# Recognition of Acinetobacter shikimate kinase by a nanobody

This site on Acinetobacter shikimate kinase combines helices bearing aromatic and aliphatic side chains with loops that expose peptide groups and acidic residues nearby. A binder must cover the nonpolar surface while replacing the hydrogen bonds that buried polar groups would otherwise make with water.

Target sequence: MLIHFIGPGGAGKTSLAKQFAIDFGAIYYDLDEHFMLKIGDISQFIAKYSYKEYAIKNIELYRSLITTINPDLINIIVCSSGFMTYPNELMDSYHEIKAQIEESSLTFLLLPSFELEICVKEIVRRQLQREYLNCSSWSEEKKIRNRFPLYINLKCQRFLTNEEPSKIAFELSKKIFIDKNTFQTI

Starting nanobody: QVQLQESGGGLVQAGDSLRLSCAASGRTSRLVSMGWFRQAPGKEREFVAGIILKVGFTHYADFVKGRFTISRDNVKNTVYLQMNSLKPEDTAVYYCAASRRLPRRFRADLFDYWGQGTQVTVSS

The two are predicted to dock like this:
């Protein structure tokens, strides 16, 4: 089983994946961590080469990663915040990869709110808890505002991350296990 | 380390009911799923029923057809198999199994811990 969590930074993708590991024994793969392990620091890579070169490499690493998963287990890919927002012409294969992820019933867009202004405010609030007095909060806000239309236009299921991870994990588990007719409620 | 102890097996007649119990002890906090398997003489061990301990979601082999029900008591770290309308073909050793992971398929090789088994014999 292969599950994708997509959405902006601060949406709760990693927290939810960790909760799924605790509750259901899922294995999660963080695409940013995978990049840093195989290649190096993302910010330094982007500064040295470009965002375009980063995106191309990130797609290649994604393709390699998904060939190594055990299909008998529950696997979760925590996608990079920009992964589903790259230009379609970026690589010949990206359009097909994006379409396959987008059309999967096991792909979930995670947002703290489906309303732009509430979503932006909450994401920025969560990110500021990690950093003091930085102008990066304004650049993060601009990034979220630019990407939000791209996220909302994706044809995948949406899930709110406005509650505690254990409650969100339970609600999501119903979509994955009960709706897929794999398990039954008592 | 986790230890599993089955109980409740025995000799019954066709149409009768039995309730199997499996008590888990040791480091049970990391257990995610438990289930029942069975093995008749000369046959491979086969999946019967499974449960996700945290949420109580259940899964059954096709041959169960609503005759068996798995349940849990998380306070006692115990799972149960209620077996109704027993048939001679249900005669087997029943094994409790537990895993720290939820496999997509309930294959025996994906379970970490096993009980010693309890005999169920159904006479015609």
């Amino acid at each position: 089983m292969l599950i994708h969590f997509i959405g902006p930074g601060g949406a709760g993708k990693t927290s939810l994946a960790k909760q799924f590991a605790i509750d259901f024994g899922a294995i999660y793969y963080d695409l940013d961590e995978h990049f840093m392990l195989k290649i190096g620091d993302i910010s330094q890579f982007i500064a040295k080469y470009s965002y375009k070169e980063y995106a191309i490499k990130n797609i290649e690493l994604y393709r390699s990663l998904i060939t190594t998963i055990n299909p008998d287990l529950i696997n979760i890919i925590v996608c990079s915040s920009g992964f589903m927002t790259y230009p379609n012409e970026l690589m010949d294969s990206y359009h097909e990869i994006k379409a396959q992820i987008e059309e999967s019933s096991l792909t979930f867009l995670l947002l703290p709110s489906f309303e732009l202004e509430i979503c932006v405010k909450e994401i920025v609030r969560r990110q500021l808890q990690r950093e003091y007095l930085n102008c990066s909060s304004w650049s993060e806000e601009k990034k979220i505002r630019n990407r939000f239309p791209l996220y909302i236009n994706l044809k995948c299921q949406r899930f709110l991350t406005n509650e505690e991870p254990s409650k969100i994990a339970f609600e999501l588990s119903k979509k994955i296990f009960i709706d897929k007719n794999t398990f039954q409620t008592i | 380390q986790v230890q599993l102890q089955e109980s409740g097996g025995g000799l019954v007649q066709a149409g009768d009911s039995l309730r199997l119990s499996c008590a888990a002890s040791g480091r049970t906090s990391r257990l995610v799923s438990m289930g029942w398997f069975r093995q008749a003489p000369g046959k491979e061990r086969e999946f019967v029923a499974g449960i996700i301990l945290k949420v109580g979601f259940t899964h059954y082999a096709d041959f169960v057809k609503g005759r068996f029900t798995i349940s849990r008591d998380n306070v006692k770290n115990t799972v149960y198999l209620q077996m109704n309308s027993l048939k001679p073909e249900d005669t087997a050793v029943y094994y409790c199994a537990a895993s720290r992971r939820l496999p997509r398929r309930f294959r025996a090789d994906l379970f970490d811990y096993w009980g010693q088994g309890t005999q169920v014999t159904v006479s015609s």

Residues are numbered sequentially along each chain, without an antibody numbering scheme. All structures and binding effects here are computed, not measured. Each candidate is compared with the parent sequence, the best design so far.

## 1. R101G

With R101G, the binder is predicted to bind less tightly. In the parent sequence, R101 of the CDR3 loop lies against target I27 and L73. Glycine removes that side chain and loosens the backbone, and either change could be costly, but the candidate yields no reliable model of the complex. The edit is dropped.

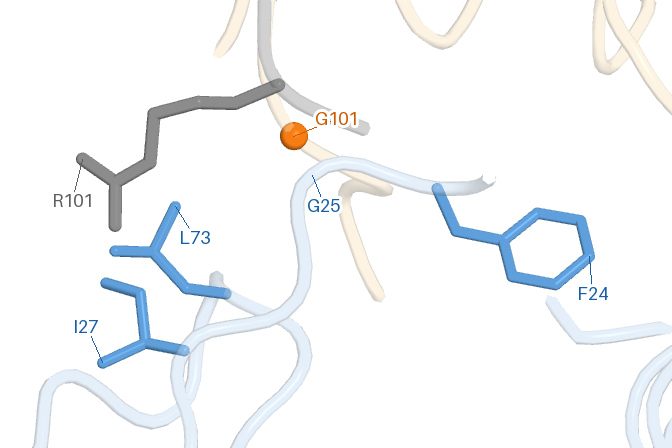
R101G near target F24, G25, I27 and L73, with the old side chain gray, the new residue orange and target residues blue. These views use one predicted model apiece and draw its polar contacts as dashes; the discussion ignores those that don't recur across predictions.

## 2. I52V/F57Q/R104N

When I52V/F57Q/R104N enters the binder, predicted affinity falls. In CDR2, I52 covers target F24 and F183, and F57 spans a largely nonpolar patch including target F170, F177 and I178. R104 in CDR3 meets target D72. Losing hydrophobic surface may hurt, but the binding geometry is uncertain and the edits are confounded. The parent sequence stays.

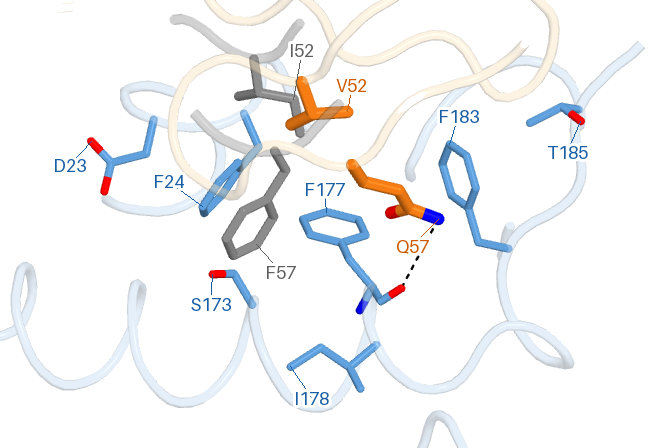
F57Q and I52V beside target F24, F177, I178 and F183.

## 3. R104N

The R104N candidate, modelled with the target, is a stronger binder. Like arginine, asparagine touches target M1 and D72 and hydrogen-bonds to the backbone of target P71, while its main chain still pairs with that of D72. Binder L110 now reaches D72 too. The long cation seems unnecessary, which points to the CDR2 edits as the previous candidate's problem. R104N is carried forward.

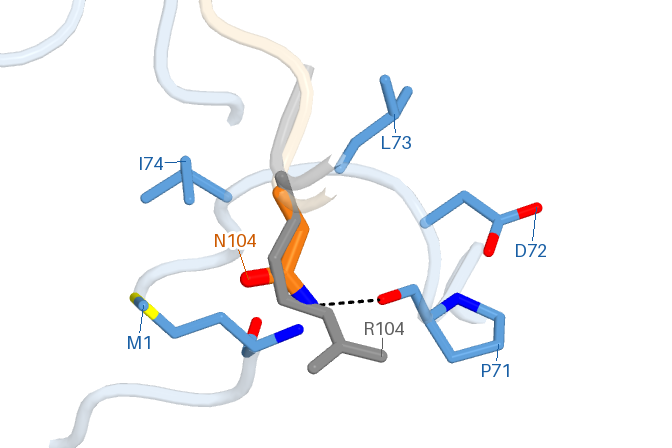
R104N beside target M1, P71 and D72.

## 4. S99A/N104V/R107K

In a word, the prediction for S99A/N104V/R107K is better. Within CDR3, V104 gives up the bond to target P71, keeps the main-chain bond to target D72 and adds contact with target L73, a suitably nonpolar neighbor. Position 99 makes no lasting contact either way. Salt bridges from binder position 107 to target D72 and binder K54 to target D23 disappear. Better packing may outweigh these losses, though no edit is isolated. All three are kept.

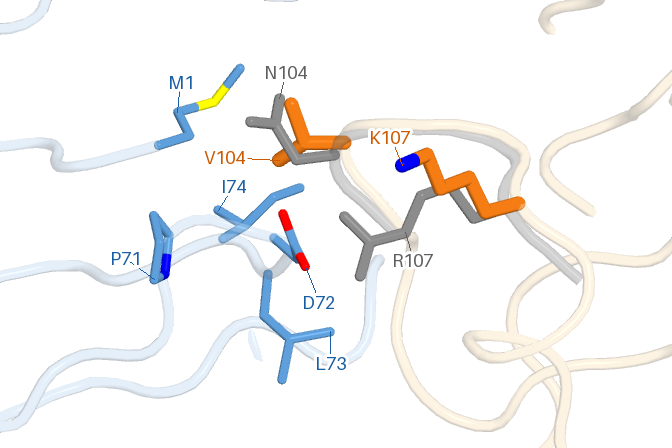
N104V and R107K near target M1, D72 and L73.

## 5. R101Y/L102R/R105N

Against the target, R101Y/L102R/R105N makes for a far worse predicted binder, with no dependable bound structure. In the parent CDR3, R101 hydrogen-bonds to the backbone of target G25, L102 sits among target F24, I74, F177 and F183, and R105 only grazes target D72. Burying a charge in leucine's place is a plausible cause, although the other edits may contribute. None is retained.

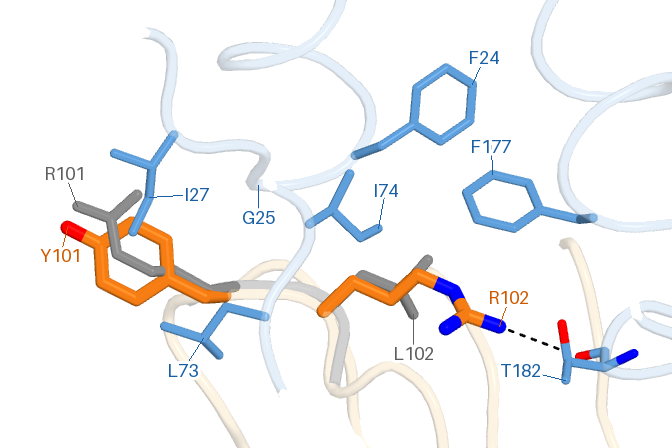
L102R and R101Y among target F24, G25, I27, I74 and F177.

## 6. H59N/L102M/R105W

H59N/L102M/R105W merits a look because it impairs predicted binding. N59 in CDR2 preserves histidine's bond to the backbone of target T182 and its contact with target F183. M102 keeps leucine's partners, and W105 still only brushes target D72. Contacts even appear elsewhere, so they do not explain the decline. The parent sequence stands.

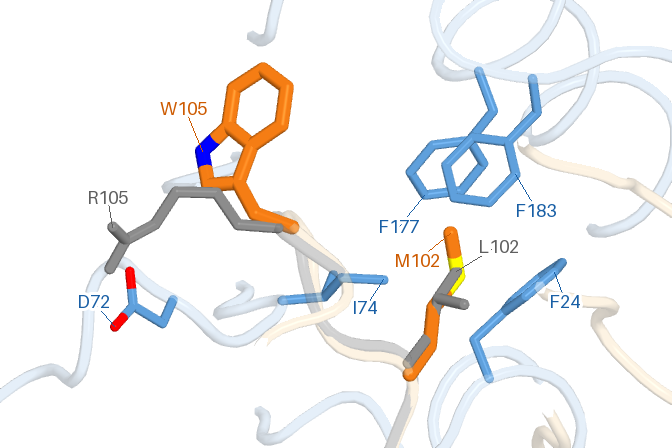
L102M and R105W with target F24, D72, I74, F177 and F183.

## 7. S33Q/V55I

With S33Q/V55I, the binder is predicted to bind more tightly. Position 33 in CDR1 has no stable target contact before or after. In CDR2, the larger I55 retains target F24 and F170 and reaches F177, perhaps filling this aromatic patch better. Binder K54 regains its salt bridge and V104 adds a main-chain bond to target Q184, while binder F57 withdraws from target F170, S173 and T185. Both edits are kept and share the credit.

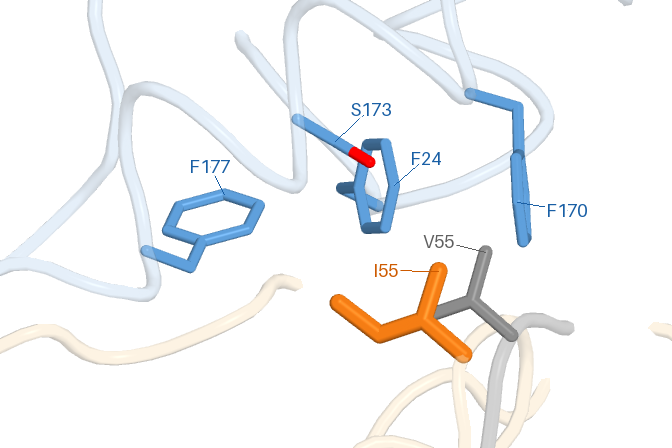
V55I beside target F24, F170, S173 and F177.

## 8. I52V/R101D/F106Y

When I52V/R101D/F106Y is introduced, predicted affinity falls sharply, and no trustworthy complex emerges. Valine shortens a side chain that meets target F24, and tyrosine adds a hydroxyl to a CDR3 ring lying against target F183 and T185. Aspartate, short and anionic, probably cannot replace arginine's reach across target I27 and L73. The effects cannot be separated, and all three edits are dropped.

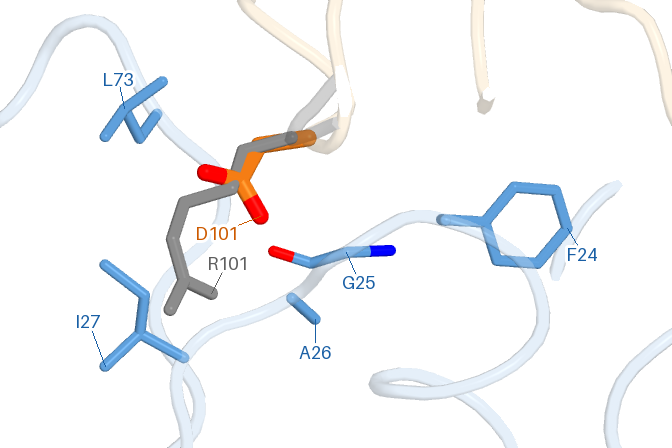
R101D, laid onto the parent sequence's pose, near target G25, I27 and L73.

## 9. L31I/Q33L/F106G

Modelled in the complex, L31I/Q33L/F106G is a stronger binder. Neither CDR1 position, 31 or 33, engages the target steadily before or after. G106 loses the ring's contacts with target F183 and T185 but keeps its main-chain bond to target Q184. Binder framework residue F47 now meets F183 as binder I52 and L102 leave it, and binder I55 reaches target I178. This repacking may help, as may indirect effects of CDR1. All three edits are carried forward.

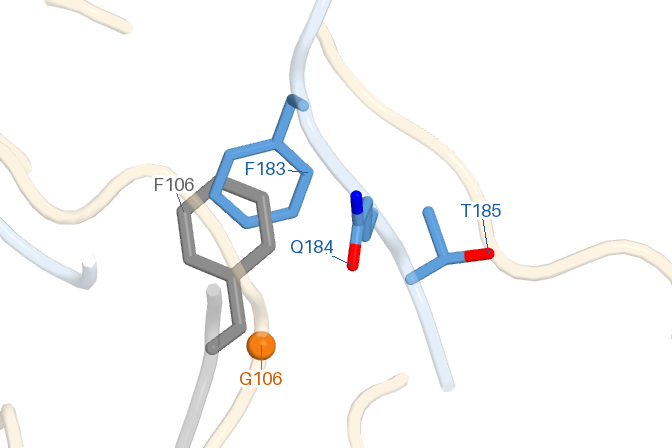
F106G beside target F183, Q184 and T185.

## 10. G106W

In a word, the computed effect of G106W is neutral. Tryptophan keeps the main-chain bond to target Q184 and touches target F183, which gains binder I52 and F57 but loses binder F47 and H59. The contacts seem to trade evenly, suggesting that a ring here is optional. Glycine stays.

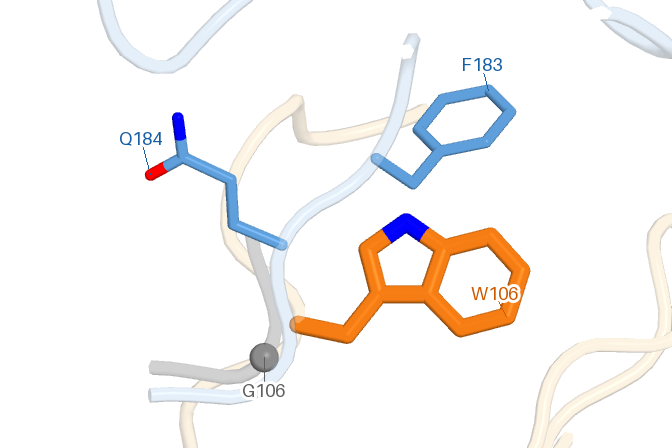
G106W beside target F183 and Q184.

## 11. L102I

Against the target, L102I makes for a far worse predicted binder. Isoleucine retains the main-chain bond to target F24 and the packing against target F24, I74 and F177, with only small changes elsewhere. The contacts hardly explain so large a loss. Branching next to the backbone may strain the fit at a shape-sensitive position. Leucine is retained.

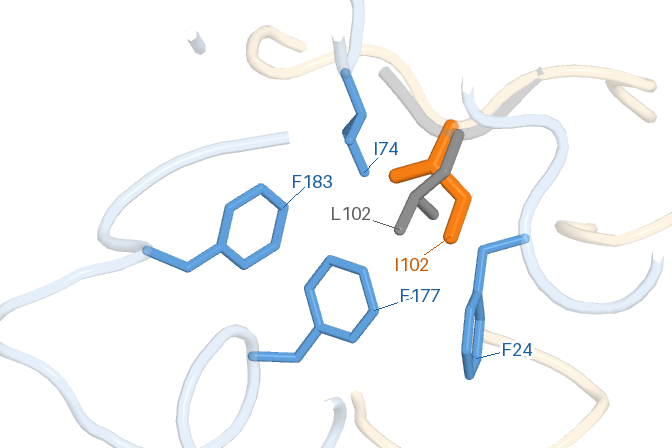
L102I among target F24, I74, F177 and F183.

## 12. F57W/L110I

F57W/L110I deserves attention because it greatly weakens predicted binding. W57 keeps target F177 but exchanges target I178 for K180, and binder I55 loses both F177 and I178. In CDR3, I110 loses leucine's contact with target D72. The bulky indole may disturb CDR2 packing, but either edit could be responsible. Neither is kept.

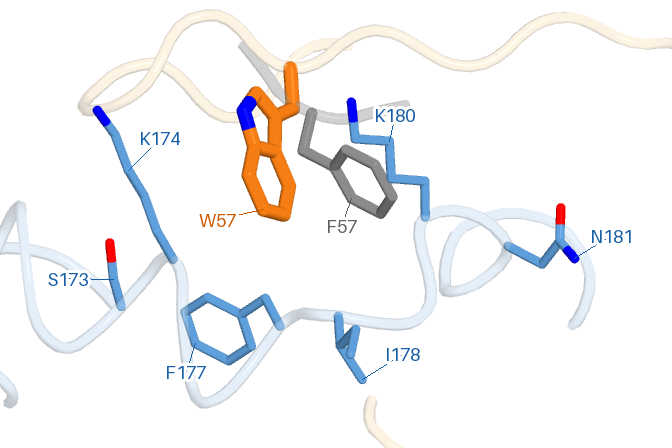
F57W near target F177, I178 and K180.

## 13. F57V

With F57V, the binder is expected to bind about as tightly. Valine holds target I178 and releases F177, while binder I55 shifts from target I178 to S173. The aromatic ring appears dispensable in this setting. The parent sequence is unchanged.

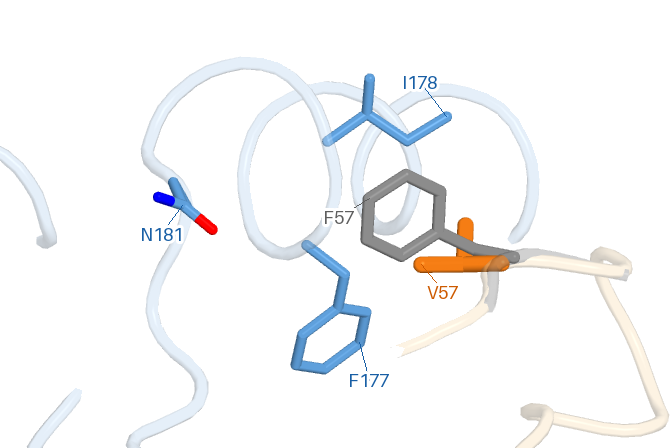
F57V beside target F177, I178 and N181.

## 14. F57L

When F57L is introduced, predicted affinity roughly holds. Leucine touches target F177 and I178 as phenylalanine does, although binder I55 loses I178. Moderate nonpolar bulk again seems sufficient. F57 stays.

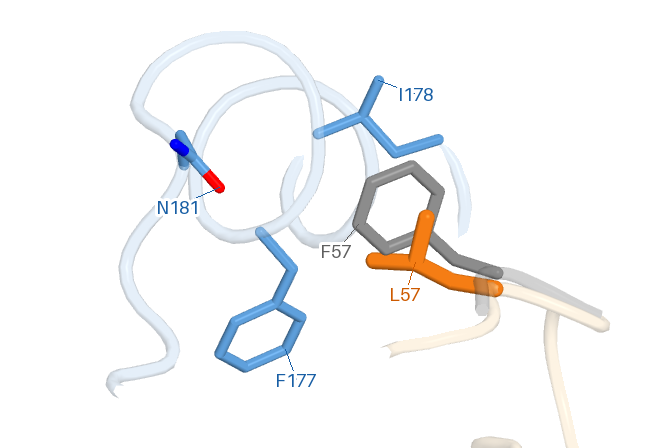
F57L beside target F177, I178 and N181.

## 15. F57V/R101F/V104G

The F57V/R101F/V104G candidate is modelled as a much weaker binder. V57 touches target F177 and I178. F101 keeps target G25 and I27 but loses L73. G104 retains only its main-chain bond to target D72, losing the packing against target M1 and D72 and the bond to target Q184. Since F57V alone is neutral, the CDR3 edits are the likelier cause. None is adopted.

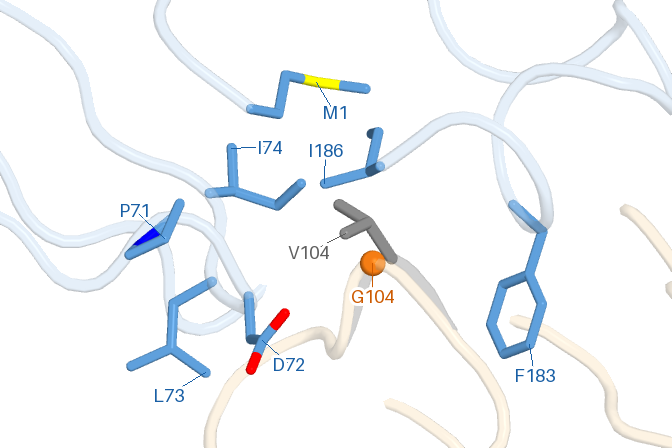
V104G near target M1, P71, D72 and L73.

## What the target asks of a binder

The best design is candidate 9, predicted to bind far better than the starting nanobody, from which it differs by L31I/S33L/V55I/S99A/R104V/F106G/R107K.

Final sequence: QVQLQESGGGLVQAGDSLRLSCAASGRTSRIVLMGWFRQAPGKEREFVAGIILKIGFTHYADFVKGRFTISRDNVKNTVYLQMNSLKPEDTAVYYCAAARRLPVRGKADLFDYWGQGTQVTVSS

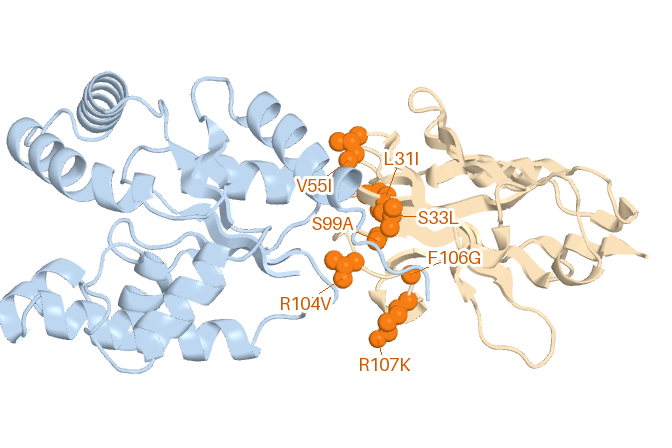
The final complex, with the target pale blue, the binder pale orange and side chains that differ from the start as orange spheres.

The predictions favor nonpolar cover for target F24, F170, F177 and I178, supplied by binder I52, I55, F57 and L102. Position 102 prefers leucine, even over its isomer, whereas position 57 accepts phenylalanine, leucine or valine. Arginine is favored at binder position 101, where it lies across target G25, I27 and L73.

Main-chain hydrogen bonds join binder L102 to target F24, binder V104 to target D72 and Q184, and binder G106 to Q184. A compact valine suits position 104, and position 106 needs no side chain, with binder F47 covering target F183. In the final model, binder K54 pairs with target D23, and binder R105 and K107 with target D72, although salt bridges do not reliably track improvement.

The predictions argue against replacing binder R101 or L102. Less certainly, because these edits come only in combinations, they also disfavor valine at 52, glutamine or tryptophan at 57, and glycine at 104.